# A nanobody against a DUF6980 domain: reading the interface residue by residue

The target is a DUF6980 domain-containing protein from Eubacteriales, and the binder is a nanobody of 124 residues.

Target sequence: MMTFCCEDMKNNINTNCCEHNEKFQCSDSLIYYDLIFDEYGLIVHDGGNSYILIKFCPWCGAELPESKRDKWFEELEQLGYDSPYDKEIPQKYKSDKWYR

Starting nanobody: QVQLVESGGGLVQAGDSLTLSCAASGRTDSIKRMGWFRQHPGKEREFVASIRWSDGSTYYADSVKGRFTISRDDVKNMVYLQMNSLKPEDTAVYYCAAESSYIVNPGFNRYAYWGQGTQVTVSS

This is the structural model for those sequences.
């Protein structure tokens, strides 16, 4: 299902150089893609799991989708889900179904 | 790149009021929202209140509506939590948190930056 802008992007997102598939601890893994928010980020390899949102592919220059993260939170706030620890959100918000 | 420091916690009696403060420093131009969470012993952190930086819109957990007020000072990059009519159930460590426009975490965690917390204890 995942279609990437170029082979270099695909290969980096699919990089699995760690035994436990923990991308944030794998130094060869540079890009994180989050399907729920349709966003791409440069991984900050500082021992945590942060990433910096990017607008263009660093290899082919293609424009990447604008992050849907703000809209996701705003829709859930309108439905009464204002806590990041609320695990009972509607199922469509746990996949890309909420924006397809 | 953003540091958050809470202050104003302490021991109070049921029915008393208390104001918590949170000072933000560093890359404060990246802040989109600030909020307060609290954690009871042995429990997960729970949402208390938040304020959106762009327009000042406020949001509250049902358990604190009408008793707590979140406010801000844009110039000083401060956020405040005025807690009125305090109950023993409000006893917790209170954390200040901030959402960045620039750095994010995976999953449903909106807040990238957290303070170390300030203890609020409400005795009966």
């Amino acid at each position: 299902m995942m279609t990437f802008c170029c082979e270099d992007m695909k290969n980096n997102i699919n990089t699995n150089c760690c035994e436990h598939n923990e991308k944030f601890q794998c130094s060869d893994s540079l890009i994180y893609y989050d399907l729920i928010f349709d966003e791409y980020g440069l991984i900050v390899h500082d021992g945590g799991n942060s990433y910096i949102l990017i607008k263009f592919c660093p290899w082919c220059g293609a424009e990447l989708p604008e992050s849907k993260r703000d809209k996701w939170f705003e829709e859930l706030e309108q439905l009464g889900y204002d806590s990041p620890y609320d695990k009972e959100i509607p199922q469509k918000y746990k996949s890309d179904k909420w924006y397809r | 790149q953003v540091q958050l420091v809470e202050s104003g916690g302490g021991l109070v009696q049921a029915g008393d009021s208390l104001t918590l403060s949170c000072a933000a420093s560093g890359r404060t131009d990246s802040i989109k929202r600030m909020g307060w969470f609290r954690q009871h012993p042995g429990k997960e952190r729970e949402f208390v209140a938040s304020i959106r930086w762009s327009d000042g819109s406020t949001y509250y957990a049902d358990s604190v509506k009408g008793r707590f007020t979140i406010s801000r000072d844009d110039v000083k990059n401060m956020v405040y939590l005025q807690m009125n009519s305090l109950k023993p159930e409000d006893t917790a460590v209170y954390y200040c948190a901030a959402e960045s426009s620039y750095i994010v975490n995976p999953g449903f965690n909106r807040y990238a930056y957290w303070g170390q917390g300030t203890q609020v204890t409400v005795s009966s």

## The site

The target offered two kinds of surface. One was a helix, with the acidic residues D70, E74 and E77 beside R69, W72 and F73. The other was a strand, S50 to L53, flanked by loop residues such as I36, F37, N49 and Y85.

In the starting nanobody, K32 and R33 (CDR1), R52 (CDR2) and R110 (CDR3) made salt bridges to the acidic helix residues. The rest of CDR3 lay against the strand and the nonpolar surface around it, with V104 on target Y51, L53 and R69, and F108 on target I36, W72 and I89.

Every structure here is a model, and every verdict on binding comes from a computed interface score, not from an experiment. Each candidate was compared with the parent sequence, the best design so far, and replaced it only if predicted to bind better.

## CDR1 together with CDR3

The first candidate joined K32Y+N105Y. K32 had made a salt bridge with target D70, while N105 had hydrogen-bonded to target S50 and, through its backbone, to R69. With both swaps, the binder was predicted to bind less tightly. The model could not place this candidate with confidence, so its contacts explain little; losing the lysine's charge beside D70 may have contributed.

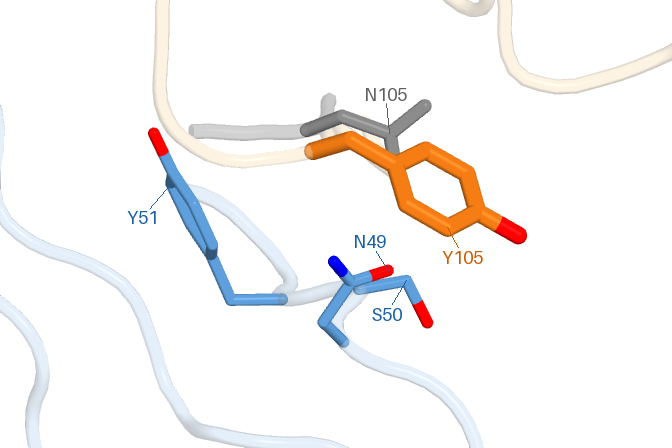
Close-up of N105Y, with the old side chain in gray, the new one in orange and target residues N49, S50 and Y51 in blue. Only one of the repeated predictions is pictured each time, with dashes for its possible hydrogen bonds; the description keeps to bonds found in a majority of the models.

Next came R33Y+N105L, again from the starting design. R33 had paired with target E77, and N105 had its contacts with S50 and R69. The predicted outcome was essentially no change in affinity. Y33 found no lasting contact, and R110 lost its salt bridge with E77, but L105 packed on S50 and kept the backbone hydrogen bond to R69. These contacts don't show what offset the lost charge pairs.

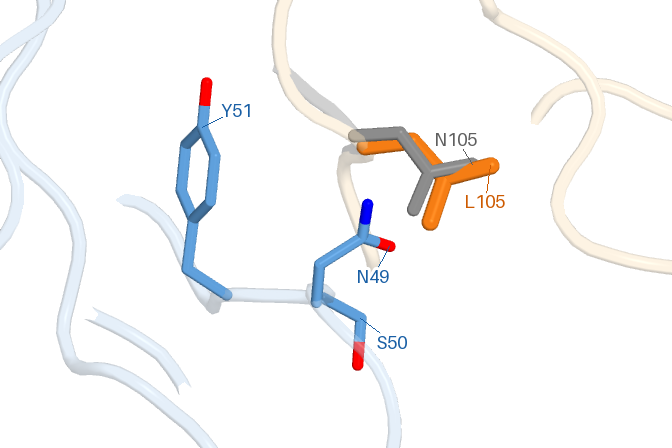
Close-up of N105L with target residues N49, S50 and Y51.

## Along CDR3

P106G+A112V followed. P106 had packed on target F24, Y32, N49 and Y51; A112 had no steady contact. The pair was predicted to stabilize the complex, and both swaps were carried into a new parent sequence. G106 gave up the proline's packing but formed backbone hydrogen bonds with N49, which may account for the gain. V112 still touched nothing steadily, though the two were never tested apart.

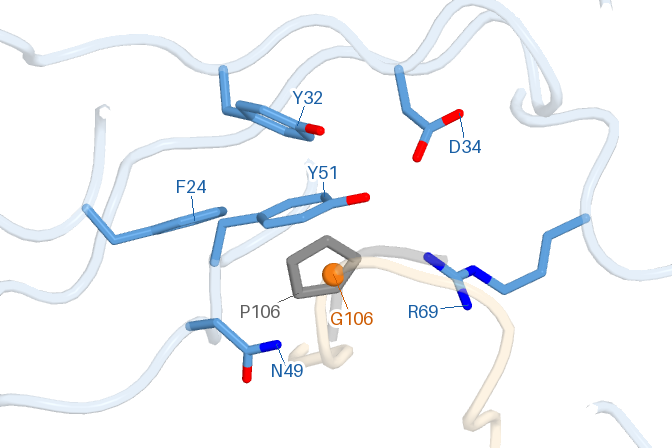
Close-up of P106G with target residues F24, Y32, D34, N49, Y51 and R69.

In the new parent, N105 held R69 only through its backbone, and F108 packed on target I36, F37 and W72. The candidate N105L+F108L changed both, and was predicted to hinder binding. L105 packed on S50, L108 kept F37 and W72 but lost I36, and N109 took up a backbone hydrogen bond to R69. The smaller, non-aromatic side chain at 108 probably filled the nonpolar surface less well.

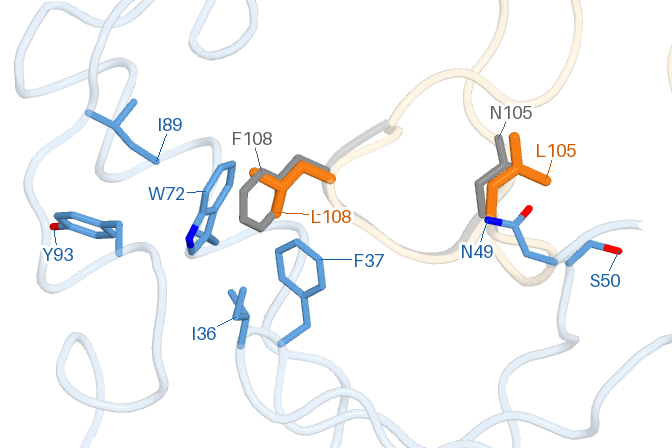
Close-up of N105L and F108L with target residues I36, F37, N49, S50, W72, I89 and Y93.

F108L returned with a different partner in I103Q+F108L; I103 had packed on target S50. This candidate appeared, by prediction, to bind just as tightly as the parent sequence. Q103 hydrogen-bonded to S50 and also packed on I52, which may have compensated for L108 keeping only W72.

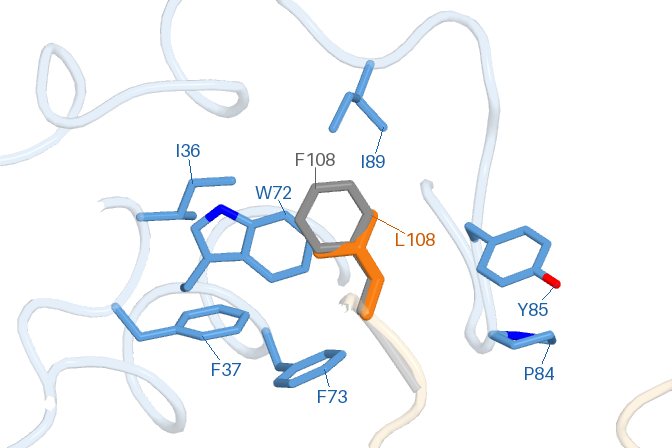
Close-up of F108L with target residues I36, F37, W72, F73, P84, Y85 and I89.

N105L+R110I turned to the arginine that bridged target D70 and E77 and packed on F73. The predicted outcome was a loss of affinity. L105 packed on N49 and S50 and kept its backbone bond to R69, but I110 retained only F73. An uncharged side chain cannot pair with the two acids, the likeliest reason for the loss.

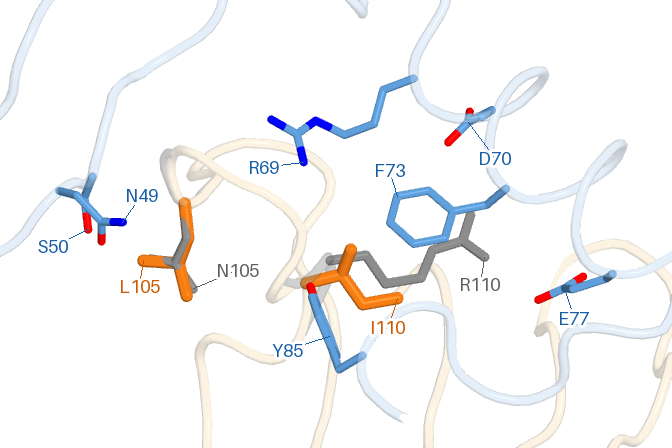
Close-up of N105L and R110I with target residues N49, S50, R69, D70, F73, E77 and Y85.

N105R+N109R placed two arginines where N105 had its backbone bond to R69 and N109 only grazed target Y85. The pair was predicted to destabilize the complex. R105 made only loose contacts, including one with R69, and R109 reached R69 through its backbone. Added positive charge near a target arginine is a plausible cause.

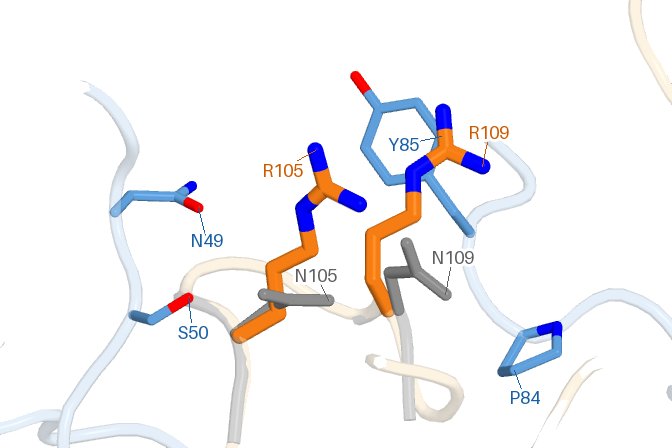
Close-up of N105R and N109R with target residues N49, S50, P84 and Y85.

R110I was tried again in I103L+R110I, where I103 had packed on S50 and R110 had its two salt bridges. This candidate, too, was predicted to hinder binding. L103 moved to Y51, and I110 packed on R69 and F73. Binder R52, Y59 and K65 gained polar contacts with E77 or D82, yet these evidently did not make up for the loss, which again fits the missing charge at 110.

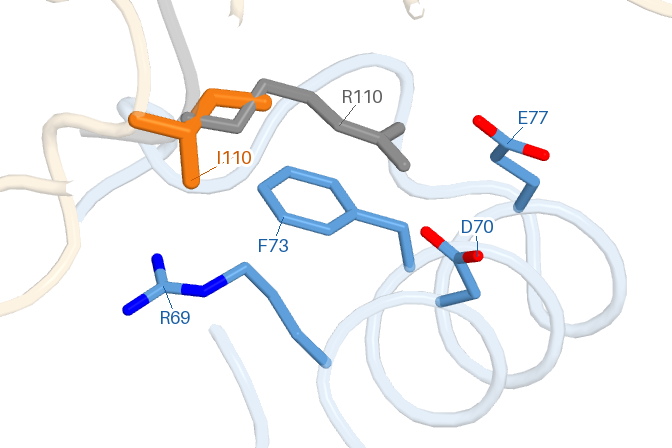
Close-up of R110I with target residues R69, D70, F73 and E77.

## The first half of CDR3

E99D+Y102I altered a glutamate lying close to target D70, a like charge, and a tyrosine whose backbone paired with that of L53. The binder was predicted to bind far less tightly. No trustworthy placement emerged, so the contacts cannot say which swap did the harm. Aspartate did, however, keep the negative charge facing D70.

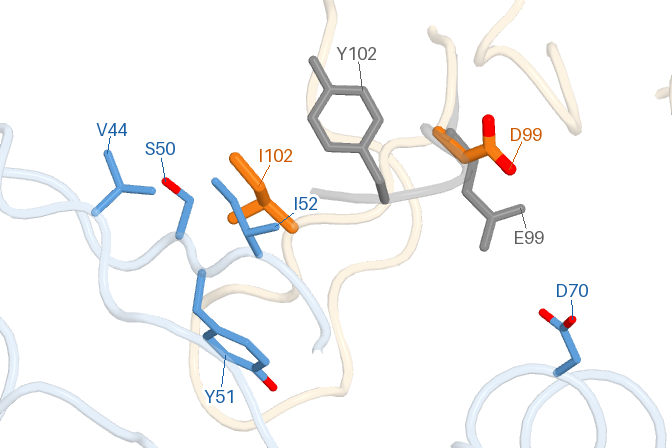
Close-up of Y102I and E99D, laid onto the earlier design's pose, with target residues V44, S50, Y51, I52 and D70.

Y102G+I103P removed that same tyrosine and the isoleucine packed on S50. The predicted outcome was a loss of affinity. G102 made no steady contact, so the pairing with L53 was gone, while P103 packed on I52. Losing the tyrosine's contact probably mattered, though the proline may have too.

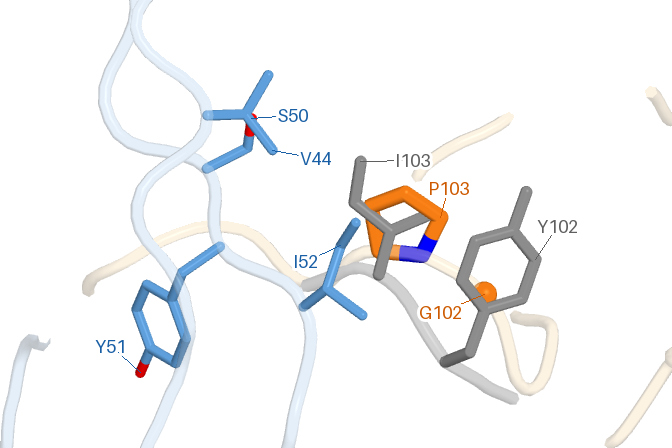
Close-up of Y102G and I103P with target residues V44, S50, Y51 and I52.

## CDR2 and residue 99

S50N+N105I paired a CDR2 serine that had no steady target contact with the CDR3 asparagine held to R69 by its backbone. The combination was predicted to stabilize the complex strongly, and both swaps were kept. Binder N50 hydrogen-bonded to target E77, and R33 gained a salt bridge with D70, while I105 sat only loosely near N49, S50 and R69. The new polar contacts with the acidic helix are the likelier source of the gain, but the swaps were not separated.

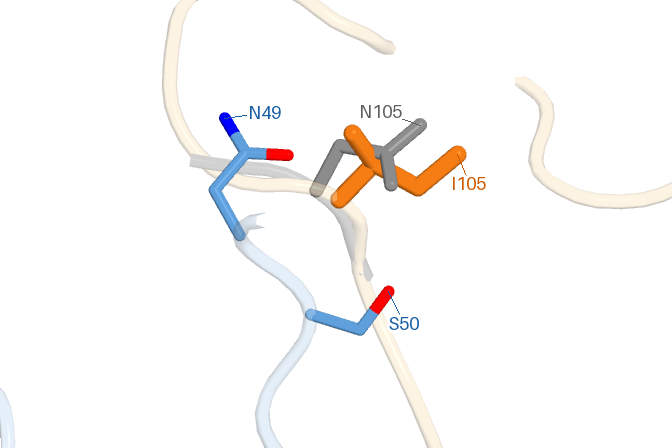
Close-up of N105I with target residues N49 and S50.

E99N was tested alone, on the glutamate that packed against D70 despite its like charge. This swap was predicted to help binding, and it too was carried forward. N99 made only slight contact with D70, and R33 now packed there. Since little new contact formed at 99 itself, relief of charge repulsion is the natural inference.

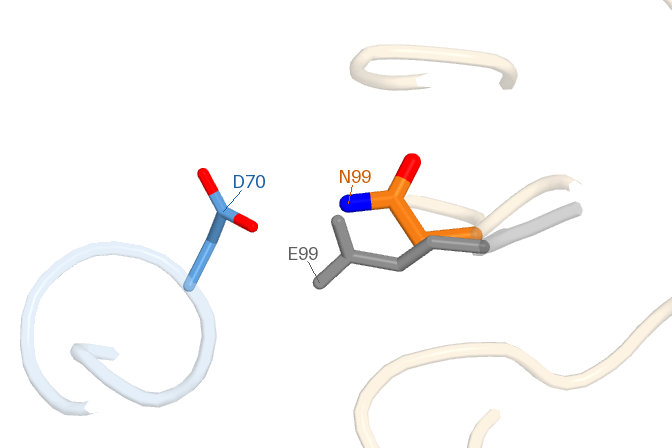
Close-up of E99N with target residue D70.

## The middle of CDR3

V104E, also alone, changed the valine that packed on target Y51, L53 and R69 and paired backbone to backbone with Y51. With it, the binder was predicted to bind far less tightly. The model lost its confident placement; a charged side chain probably suits this largely nonpolar pocket badly.

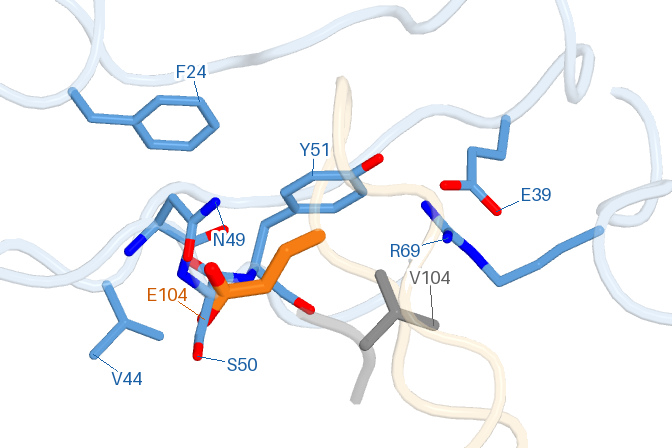
Close-up of V104E, laid onto the earlier design's pose, with target residues F24, E39, V44, N49, S50, Y51 and R69.

S101L+G107W affected a serine that just grazed L53 and a glycine with a backbone hydrogen bond to R69. The predicted outcome was a large loss of affinity. W107 kept that bond and added contacts with D34 and F37, but Y102 and I103 stopped packing on I52 and R33 stopped packing on D70. The bulky tryptophan may have disturbed its neighbors.

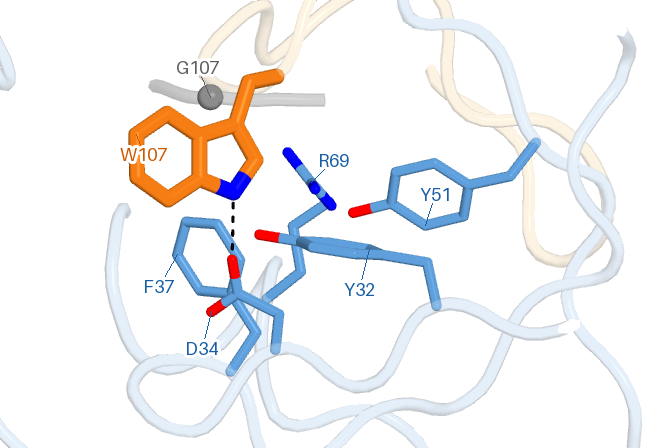
Close-up of G107W with target residues Y32, D34, F37, Y51 and R69.

## CDR1 and CDR3 against the helix

R33N+I103P removed the arginine now bridging D70 and E74, and the isoleucine packed on S50 and I52. The pair was predicted to destabilize the complex severely. No confident placement remained to compare, but asparagine cannot supply the lost positive charge.

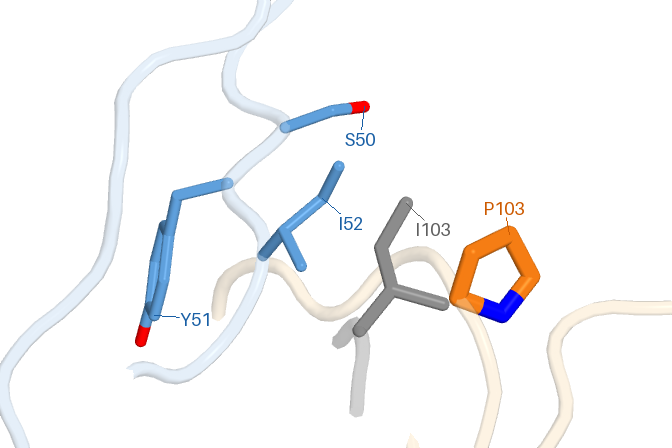
Close-up of I103P with target residues S50, Y51 and I52.

R33K+F108I kept the charge at 33 but replaced the phenylalanine that packed on I36, F37, W72 and Y85. This candidate was predicted to hinder binding. K33 held E74 but not D70, and I108 lost I36 and F37 while touching F73. Both changes fit a weaker interface.

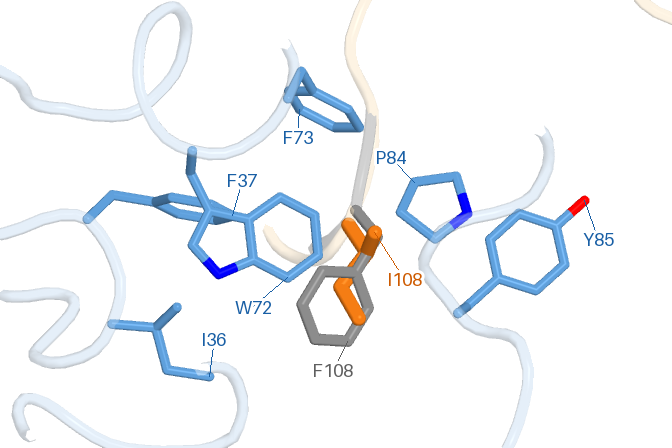
Close-up of F108I with target residues I36, F37, W72, F73, P84 and Y85.

R110Y tested the CDR3 arginine by itself, with its salt bridges to D70 and E77 and its packing on F73. The binder again appeared, by prediction, to bind less tightly. Y110 hydrogen-bonded to D70 and still packed on F73, but a neutral tyrosine could not replace the charge pairs.

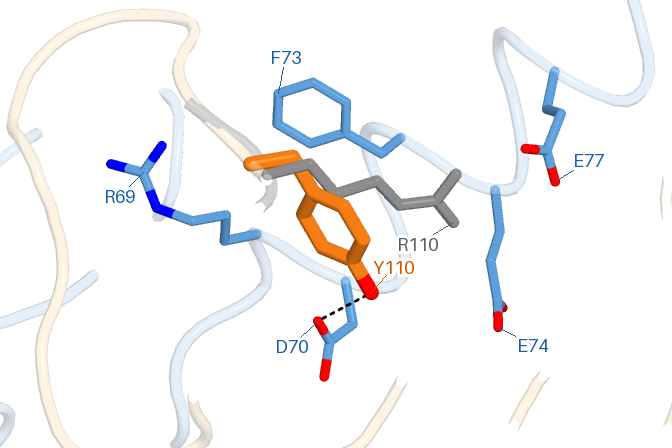
Close-up of R110Y with target residues R69, D70, F73, E74 and E77.

## CDR2 against the helix

R52K+Y59R changed an arginine bridging E74 and a tyrosine that packed on E77 and hydrogen-bonded to its backbone. The predicted outcome was no real change in affinity. K52 kept the salt bridge with E74, and R59 formed one with E77, so positive charge appears to serve at both positions.

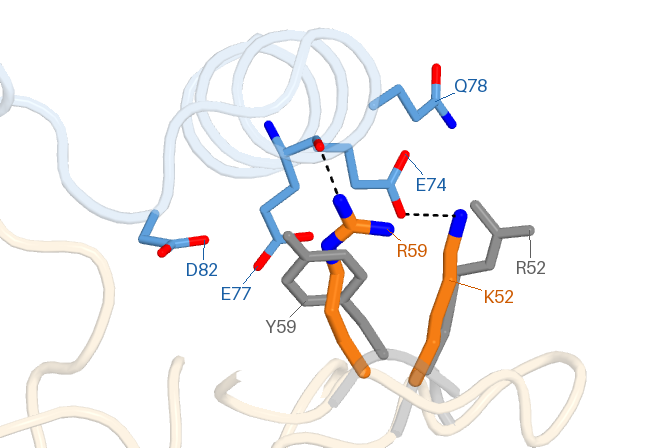
Close-up of R52K and Y59R with target residues E74, E77, Q78 and D82.

The best design was therefore the parent sequence already in hand, carrying P106G, A112V, S50N, N105I and E99N. It was predicted to bind far more tightly than the starting nanobody.

Final nanobody: QVQLVESGGGLVQAGDSLTLSCAASGRTDSIKRMGWFRQHPGKEREFVANIRWSDGSTYYADSVKGRFTISRDDVKNMVYLQMNSLKPEDTAVYYCAANSSYIVIGGFNRYVYWGQGTQVTVSS

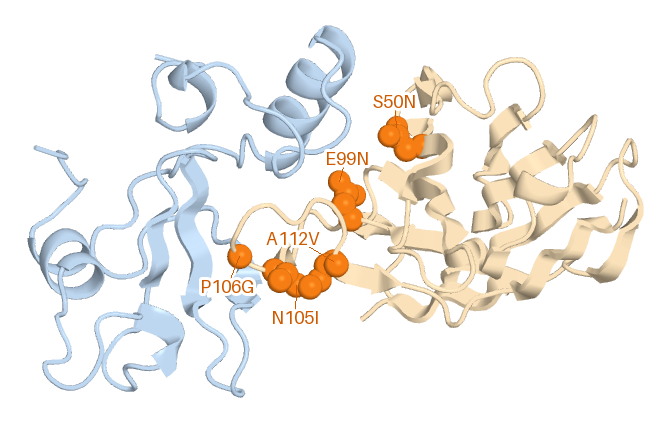
The whole final complex, target in pale blue and binder in pale orange, with side chains that differ from the start shown as orange spheres.

## What this target wants from a binder

The predictions favor positive charge facing D70, E74 and E77. R110 has the firmest support: tyrosine alone there was predicted to weaken binding, as were both pairs containing isoleucine. R33 looks valuable in the final design, though its swaps always came with others, and tyrosine was tolerated in the starting one. At 52 and 59, lysine and arginine together did no predicted harm. Negative charge near D70 is best avoided, as E99N suggests.

Against the strand, position 104 wants a small nonpolar side chain such as valine, not glutamate. Y102 and I103 seem worth keeping, although glutamine at 103 was tolerated in one pair. At 108 an aromatic side chain looks safest; leucine passed once in company and failed once.

Glycine suits 106, with the caveat that it arrived with A112V, and tryptophan at 107 looks risky. Asparagine at 50 is promising, but its share of the gain remains tied to isoleucine at 105, where leucine never brought a predicted improvement.